Client: The target is an anti-sigma factor antagonist from Streptomyces.

Target sequence: MHAPPVVDETALHVTTDVPSPDGRVCVTVRGELDISTAPALERALRTAVGRAAGRVDLDLEGAAFCDCSGLNALLTARRRARERGGTLTIRSAGPAVRHLLTATGTWPLFTPGEPALNHDEQELRNEVVQLRRAMQTRPAIDQARGILMATFAVSPEDAWNVLVRVSQNTNTKLHVLADELIGTAQDGRLPEGFRQQVTAILATLPATTSPPPPPEDEAGR

Starting minibinder: MKELIKEILKIIEENPDVKTAARKLFYLFEDVMANSDDFDEKYVANIVLQGFIYKAGGDKFKDPTDRMIKKLKAVANTKDLKELYKLFKKRLLQ

Here is the predicted structure of the unmutated complex.
């Protein structure tokens, strides 16, 4: 049996130095930083950050490949270091890592004395966060409403009231119910028990309950 | 997965500048990595972002750009993923 000392370029190899007299720890990374190796990298960095109270330097010269999963592990480690009052910096990096960090605008985050993202980058991030929240929370419920409107020939308000009533009757959160309804509609069938429940609810509704906040007709119908 | 694909398509379609699209895709990817439990979502988000990052680097990254196109094709097994693949390929081959 032998213990090969050679770092495999497709495998991750992380070594952590003994803390220097100033308390900083240098972590040397070799190999490929991708979705398969990112968990091991994240664990090694978490340990180093904990031991050095967040005062960590990275030598990434030996990281021949890095994708955004590798970058995510670095950003997570940086966040943890800052939570401990320290800094996580990159002491050196090869061309692959430098291109990735430059193209994503994250290179300054790993240099000494650099603050958070600049104003323009922060605005882009906020725009995407707002887009994601709008795309995830509202569209699923709106799509489920559309399915009910088409299937049962009901108004937008009645479709909404049905969703709320079924959610209450089944103790199922609205967004979970919406996702389930979308999934079953893609199979081309709604369960018969669900159809019966909707019909029963519709029989109990007047023309309209309290309306949703915005009006349907922007032109003043 | 369907919601992630819609978010990606919107970003790609609304941002003709490859560098701006890559930056927005990075912030989307960051949120996916933090909040999704779905490995396939993380994988698709990673491929799409990486393709735009390579494309933003110009002709010296043509080979890894082409590799990302192939990787997305290999996993494009649903209607929504095939729609994403077509737009992705079109933008990266321009």
């Amino acid at each position: 049996m032998h213990a090969p000392p050679v770092v495999d370029e497709t495998a991750l190899h992380v070594t952590t130095d003994v803390p220097s007299p100033d308390g900083r720890v240098c972590v040397t990374v070799r190999g490929e930083l991708d979705i398969s190796t990112a968990p091991a990298l994240e664990r090694a960095l978490r340990t180093a950050v904990g031991r050095a109270a967040g005062r960590v330097d990275l030598d990434l010269e030996g990281a021949a490949f890095c994708d955004c999963s590798g970058l995510n592990a670095l950003l997570t480690a940086r966040r943890r270091a800052r939570e401990r009052g320290g800094t996580l910096t990159i002491r050196s990096a090869g061309p692959a890592v430098r291109h990735l960090l430059t193209a994503t605008g994250t290179w300054p985050l790993f240099t000494p004395g650099e603050p958070a993202l600049n104003h323009d980058e922060q605005e882009l991030r906020n725009e995407v966060v707002q887009l994601r929240r709008a795309m995830q929370t509202r569209p699923a419920i709106d799509q489920a409403r559309g399915i009910l409107m088409a299937t049962f020939a009901v108004s937008p308000e009645d479709a909404w009231n049905v969703l709320v009533r079924v959610s209450q009757n089944t103790n199922t959160k609205l967004h979970v119910l919406a996702d389930e309804l979308i999934g079953t509609a893609q199979d081309g069938r709604l369960p018969e028990g669900f159809r019966q429940q909707v019909t029963a609810i519709l029989a109990t509704l007047p023309a309209t309950t309290s309306p949703p906040p915005p009006p349907e007709d922007e032109a003043g119908r | 997965m369907k919601e992630l694909i819609k978010e990606i398509l919107k970003i790609i379609e609304e941002n003709p500048d490859v560098k701006t699209a890559a930056r927005k895709l990075f912030y989307l990817f960051e949120d996916v990595m933090a909040n999704s439990d779905d490995f396939d979502e993380k994988y698709v988000a990673n491929i799409v972002l990486q393709g735009f990052i390579y494309k933003a680097g110009g002709d010296k990254f043509k080979d890894p750009t082409d590799r990302m196109i192939k990787k997305l094709k290999a996993v494009a097994n649903t209607k929504d993923l095939k729609e994403l693949y077509k737009l992705f390929k079109k933008r990266l081959l321009q």

Consultant: Every structure and change in binding I describe is predicted rather than measured.

Client: Arg23, in the binder's second helix, forms a salt bridge with target Glu121, hydrogen-bonds to the backbone of Thr102 and Ala103, and touches Thr104. Is complex formation favoured or disfavoured by R23L?

Consultant: Strongly disfavoured, in the prediction. No reliable bound arrangement emerges, so the new contacts are unknown. Leucine's side chain offers neither charge nor hydrogen bonds, which probably removes an anchor. The start remains the running best.

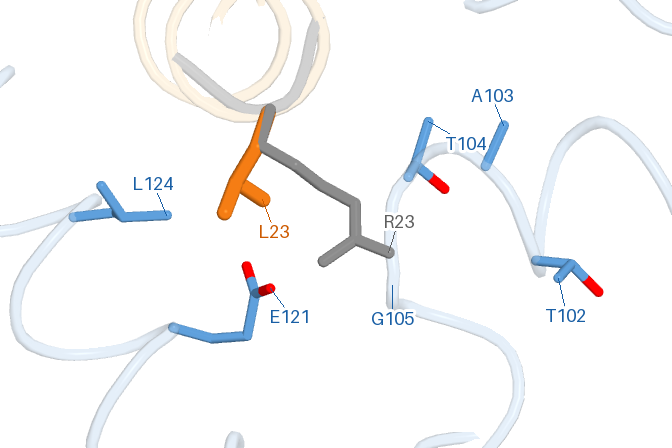
R23L overlaid on the earlier pose near target Thr102, Ala103 and Glu121, with the old side chain gray, the new one orange and target residues blue. In every panel, a dashed line is a polar contact in that particular model; the discussion ignores those that don't recur across predictions.

Client: Leu28, on the same binder helix, rests against target Arg132. What is the expected binding outcome of L28K?

Consultant: Probably greatly diminished binding, and this design cannot be placed on the target with any certainty. A plausible cause is that lysine brings a positive charge beside Arg132, where leucine offers a nonpolar surface.

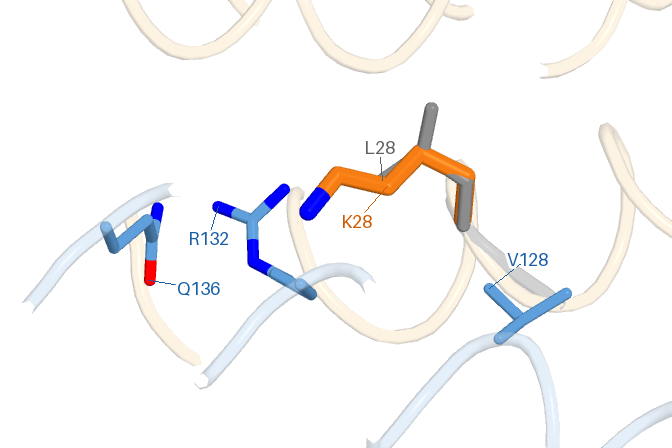
L28K overlaid on the earlier pose, beside target Val128, Arg132 and Gln136.

Client: Leu49, in the binder's third helix, contacts target Cys68. Is L49A worth synthesizing if my goal is tighter binding?

Consultant: Yes, likely worth it: predicted binding is far better, and this becomes the running best. Ala49 hardly reaches Cys68, but binder Phe26 now meets that cysteine, while binder Ile53 loses target Ala103. Removing bulk may let the neighbouring side chains settle around Cys68.

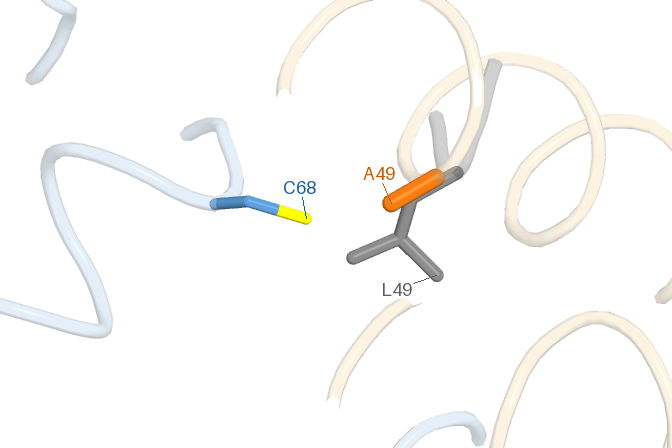
L49A beside target Cys68.

Client: With Ala49 in place, Phe29 in the binder's second helix touches target Cys68, Ser69 and Asn72. Does F29Y favour or disfavour the complex?

Consultant: It is predicted to disfavour it. Tyrosine hydrogen-bonds to the backbone of Cys68 and Ser69, but the Asn72 contact goes. The new bonds may not repay the cost of stripping water from the hydroxyl and fitting it in.

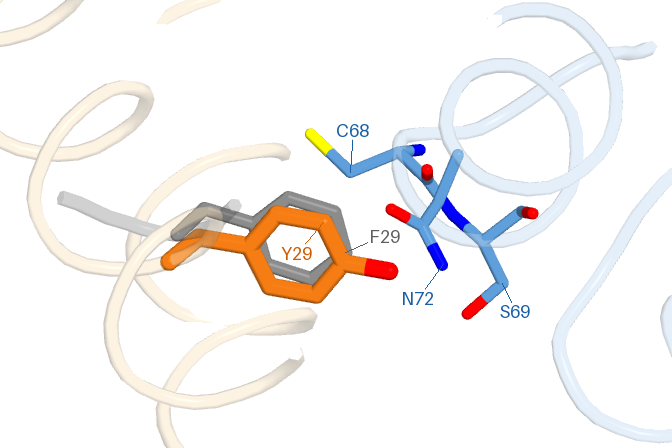
F29Y with target Cys68, Ser69 and Asn72.

Client: Further along that helix, binder Asp31 makes a salt bridge with target Arg132. What should I expect from D31E?

Consultant: Probably improved binding, so the swap joins L49A in the running best. Glu31 lies against target Val129 and Arg132 without the salt bridge, and binder Asn46 gains a hydrogen bond to the target's Cys68 backbone. The longer side chain may simply fit this surface better.

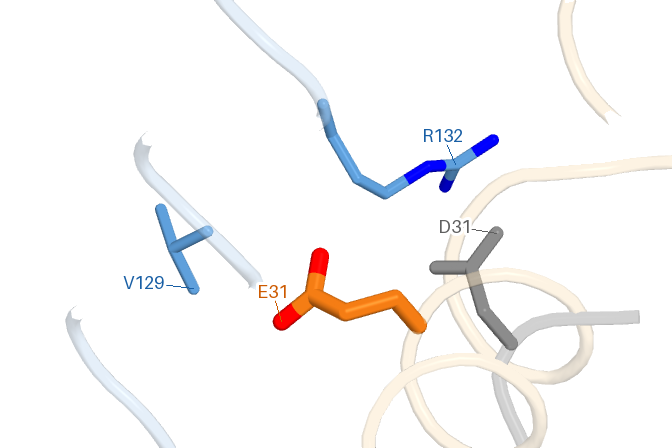
D31E with target Val129 and Arg132.

Client: Gln50, in the binder's third helix, touches target Asp67 and hydrogen-bonds to the Cys68 backbone. Is Q50T worth making for tighter binding?

Consultant: Yes, binding is predicted to improve, and the running best is now L49A+D31E+Q50T. Threonine keeps both interactions. Elsewhere, binder Asp40 gains a hydrogen bond to the target's Ala3 backbone and binder Tyr43 meets target Ala3 and Pro4, while binder Met33 leaves target Asn72. A shorter, less flexible side chain may do the same job with less freedom to lose.

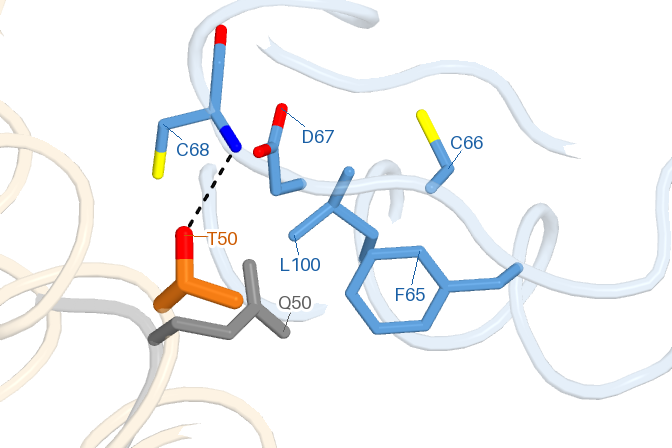
Q50T among target Phe65, Cys66, Asp67, Cys68 and Leu100.

Client: Besides that bond to Ala3, Asp40 in the binder's third helix touches target Met1 and His2. Is complex formation favoured or disfavoured by D40T?

Consultant: Neither; predicted formation is about the same, so Asp40 stays. Thr40 has no lasting target contact, and binder Phe39 and Tyr43 lose target Ala3. This suggests that the target's N-terminal tail contributes little.

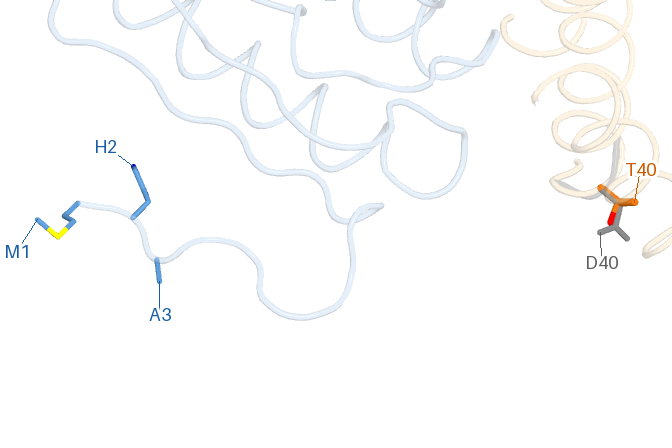
D40T near target Met1, His2 and Ala3.

Client: Phe26, in the binder's second helix, sits among target Cys68, Leu71, Thr104 and Thr106. What is the expected outcome of F26Q?

Consultant: Probably diminished binding. Glutamine retains only Thr104. Binder Arg23 also loses its bond to the target's Ala103 backbone, and binder Phe29 and Phe61 lose target Asn72 and Ala96, respectively. The ring likely fills a largely nonpolar patch that a flexible amide fits poorly.

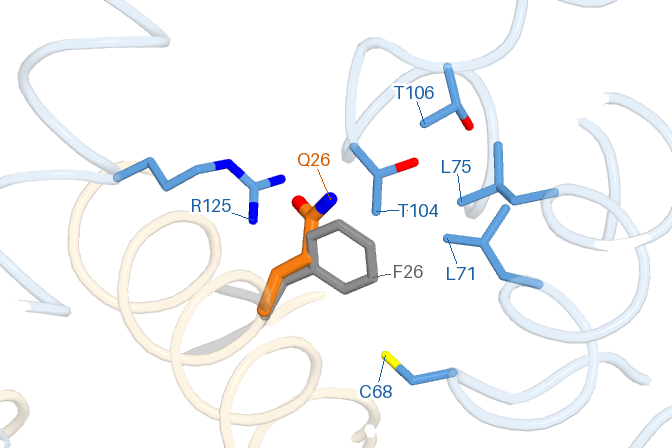
F26Q among target Cys68, Leu71, Leu75, Thr104 and Thr106.

Client: Next door, binder Tyr27 lies along target Leu124, Arg125 and Val128. Is Y27I worth synthesizing for a tighter complex?

Consultant: Probably not; predicted binding looks unchanged, and the running best keeps tyrosine. Isoleucine reaches the same residues, so this stretch of target helix seems content with a hydrophobic partner, aromatic or not.

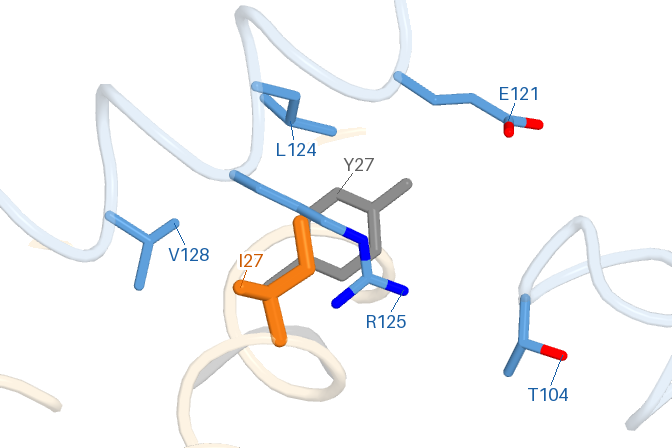
Y27I against target Leu124, Arg125 and Val128.

Client: Lys10, in the binder's first helix, touches target Leu131 and Met135. Does K10F favour or disfavour complex formation?

Consultant: Neither, as modelled. Phenylalanine contacts the same residues. Lysine's hydrocarbon stem may already supply what these nonpolar side chains can use.

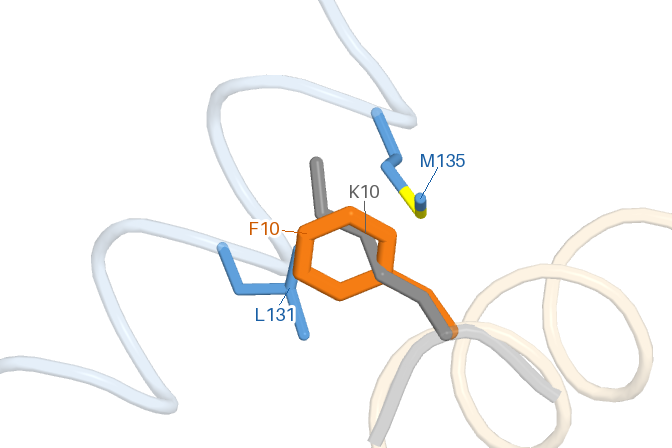
K10F beside target Leu131 and Met135.

Client: Val44, in the binder's third helix, only grazes target Met1. What outcome is expected for V44E?

Consultant: Probably unchanged binding. Glutamate finds no stable partner on the target, and binder Phe39, Asp40 and Tyr43 lose interactions with target Ala3. Again, the tail looks dispensable.

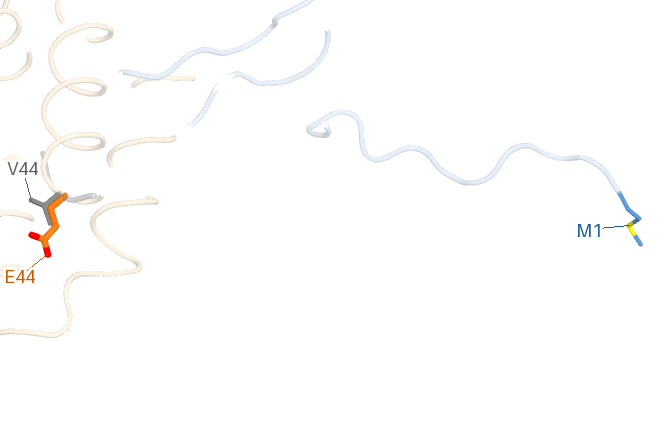
V44E near target Met1.

Client: Leu81, in the binder's fifth helix, leans on target Met1. Would L81V be worth making for tighter binding?

Consultant: Probably not; computed binding is about level with the running best. The shorter valine no longer holds Met1, but a chain end is often mobile, so that contact may be worth little.

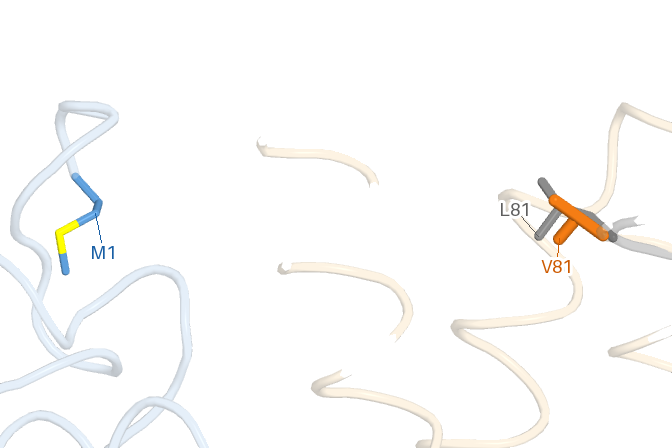
L81V near target Met1.

Client: Phe61, in a binder loop, contacts target Pro95, Ala96 and His99. Is the complex favoured or disfavoured by F61Y?

Consultant: Neither, by the prediction. Tyrosine keeps His99 and hydrogen-bonds to the Pro95 backbone, but gives up the packing against Pro95 and Ala96. Binder Tyr54 also loses target Ala96, while binder Met33 regains target Asn72. The gains and losses may cancel.

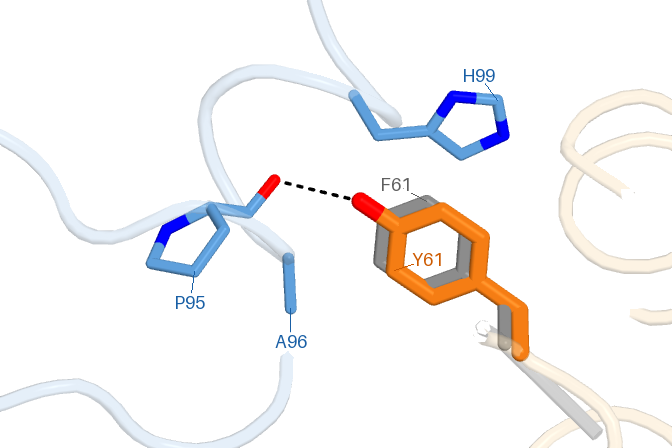
F61Y with target Pro95, Ala96 and His99.

Client: Tyr54, in the binder's third helix, touches target Phe65, Ala96 and His99 and hydrogen-bonds to the Cys66 backbone. What is the expected outcome of Y54I?

Consultant: Probably weaker binding. Isoleucine only brushes Phe65 and His99, and the hydrogen bond is gone. Interactions with target Ala3 disappear too, but other designs lose those without penalty, so the missing ring and hydroxyl are the likelier cause.

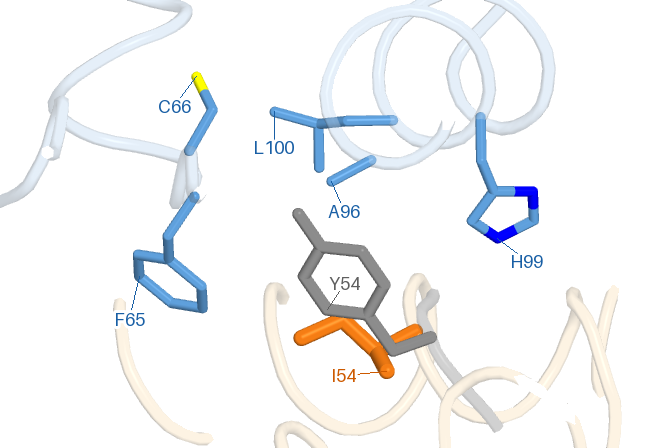
Y54I among target Phe65, Cys66, Ala96 and His99.

Client: Arg67, in the binder's fourth helix, forms salt bridges with target Glu32 and Asp34 and rests on Phe65. Is R67S worth synthesizing to tighten binding?

Consultant: Probably not; the prediction hardly moves. Serine makes no persistent target contact, and binder Phe39, Asp40 and Tyr43 again lose interactions with target Ala3. Salt bridges to these loop residues may gain little over leaving the charges in water.

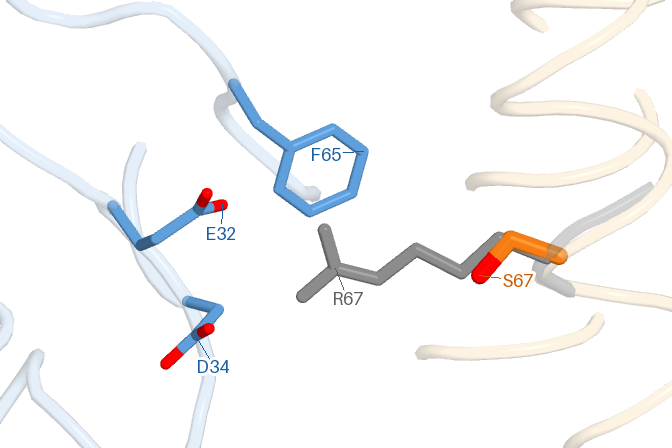
R67S near target Glu32, Asp34 and Phe65.

Client: Phe39, in the binder's third helix, lies against target Ala3 and Ile35. Does F39E favour or disfavour complex formation?

Consultant: Neither; modelled formation is essentially unaffected. Glutamate keeps neither contact, which suggests that the ring's packing here is peripheral. The running best stands.

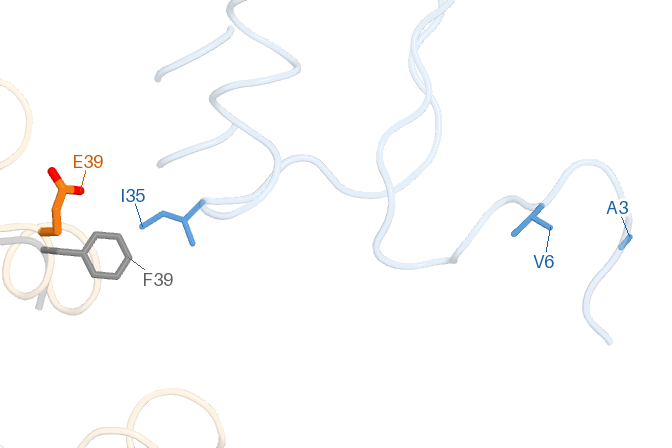
F39E near target Ala3, Val6 and Ile35.

Client: Which design is best overall?

Consultant: L49A+D31E+Q50T. It is predicted to bind far better than the start, and its interface is modelled with confidence.

Its sequence: MKELIKEILKIIEENPDVKTAARKLFYLFEEVMANSDDFDEKYVANIVATGFIYKAGGDKFKDPTDRMIKKLKAVANTKDLKELYKLFKKRLLQ

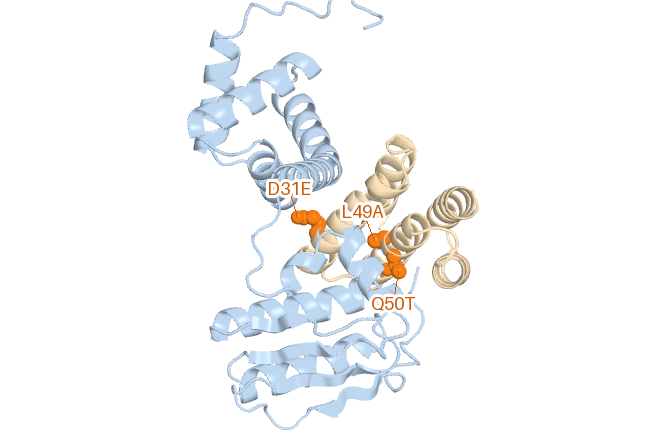
The whole final complex, with the target pale blue, the binder pale orange and the side chains of L49A+D31E+Q50T as orange spheres.

Client: So what does this target want from a binder?

Consultant: The predictions favour an interface carried by the binder's second and third helices, fitted closely around target Cys68. There the binder does better with phenylalanine than glutamine at 26, and with phenylalanine than tyrosine at 29. It benefits from compact residues nearby: alanine at 49, the largest gain, and threonine at 50, which keeps a hydrogen bond to the target backbone. Binder Tyr54 appears to need its reach towards target Phe65 and Cys66, which isoleucine lacks.

Along the target helix running through Glu121 and Arg132, the predictions favour a binder with arginine at 23, leucine at 28 and glutamate at 31, while either tyrosine or isoleucine serves at 27. The swaps at binder positions 10, 39, 40, 44, 61, 67 and 81 make little predicted difference, even when contacts vanish. Above all, the predictions argue against a binder that trades Arg23 for a nonpolar residue, puts a positive charge at 28, or carries leucine's bulk at 49.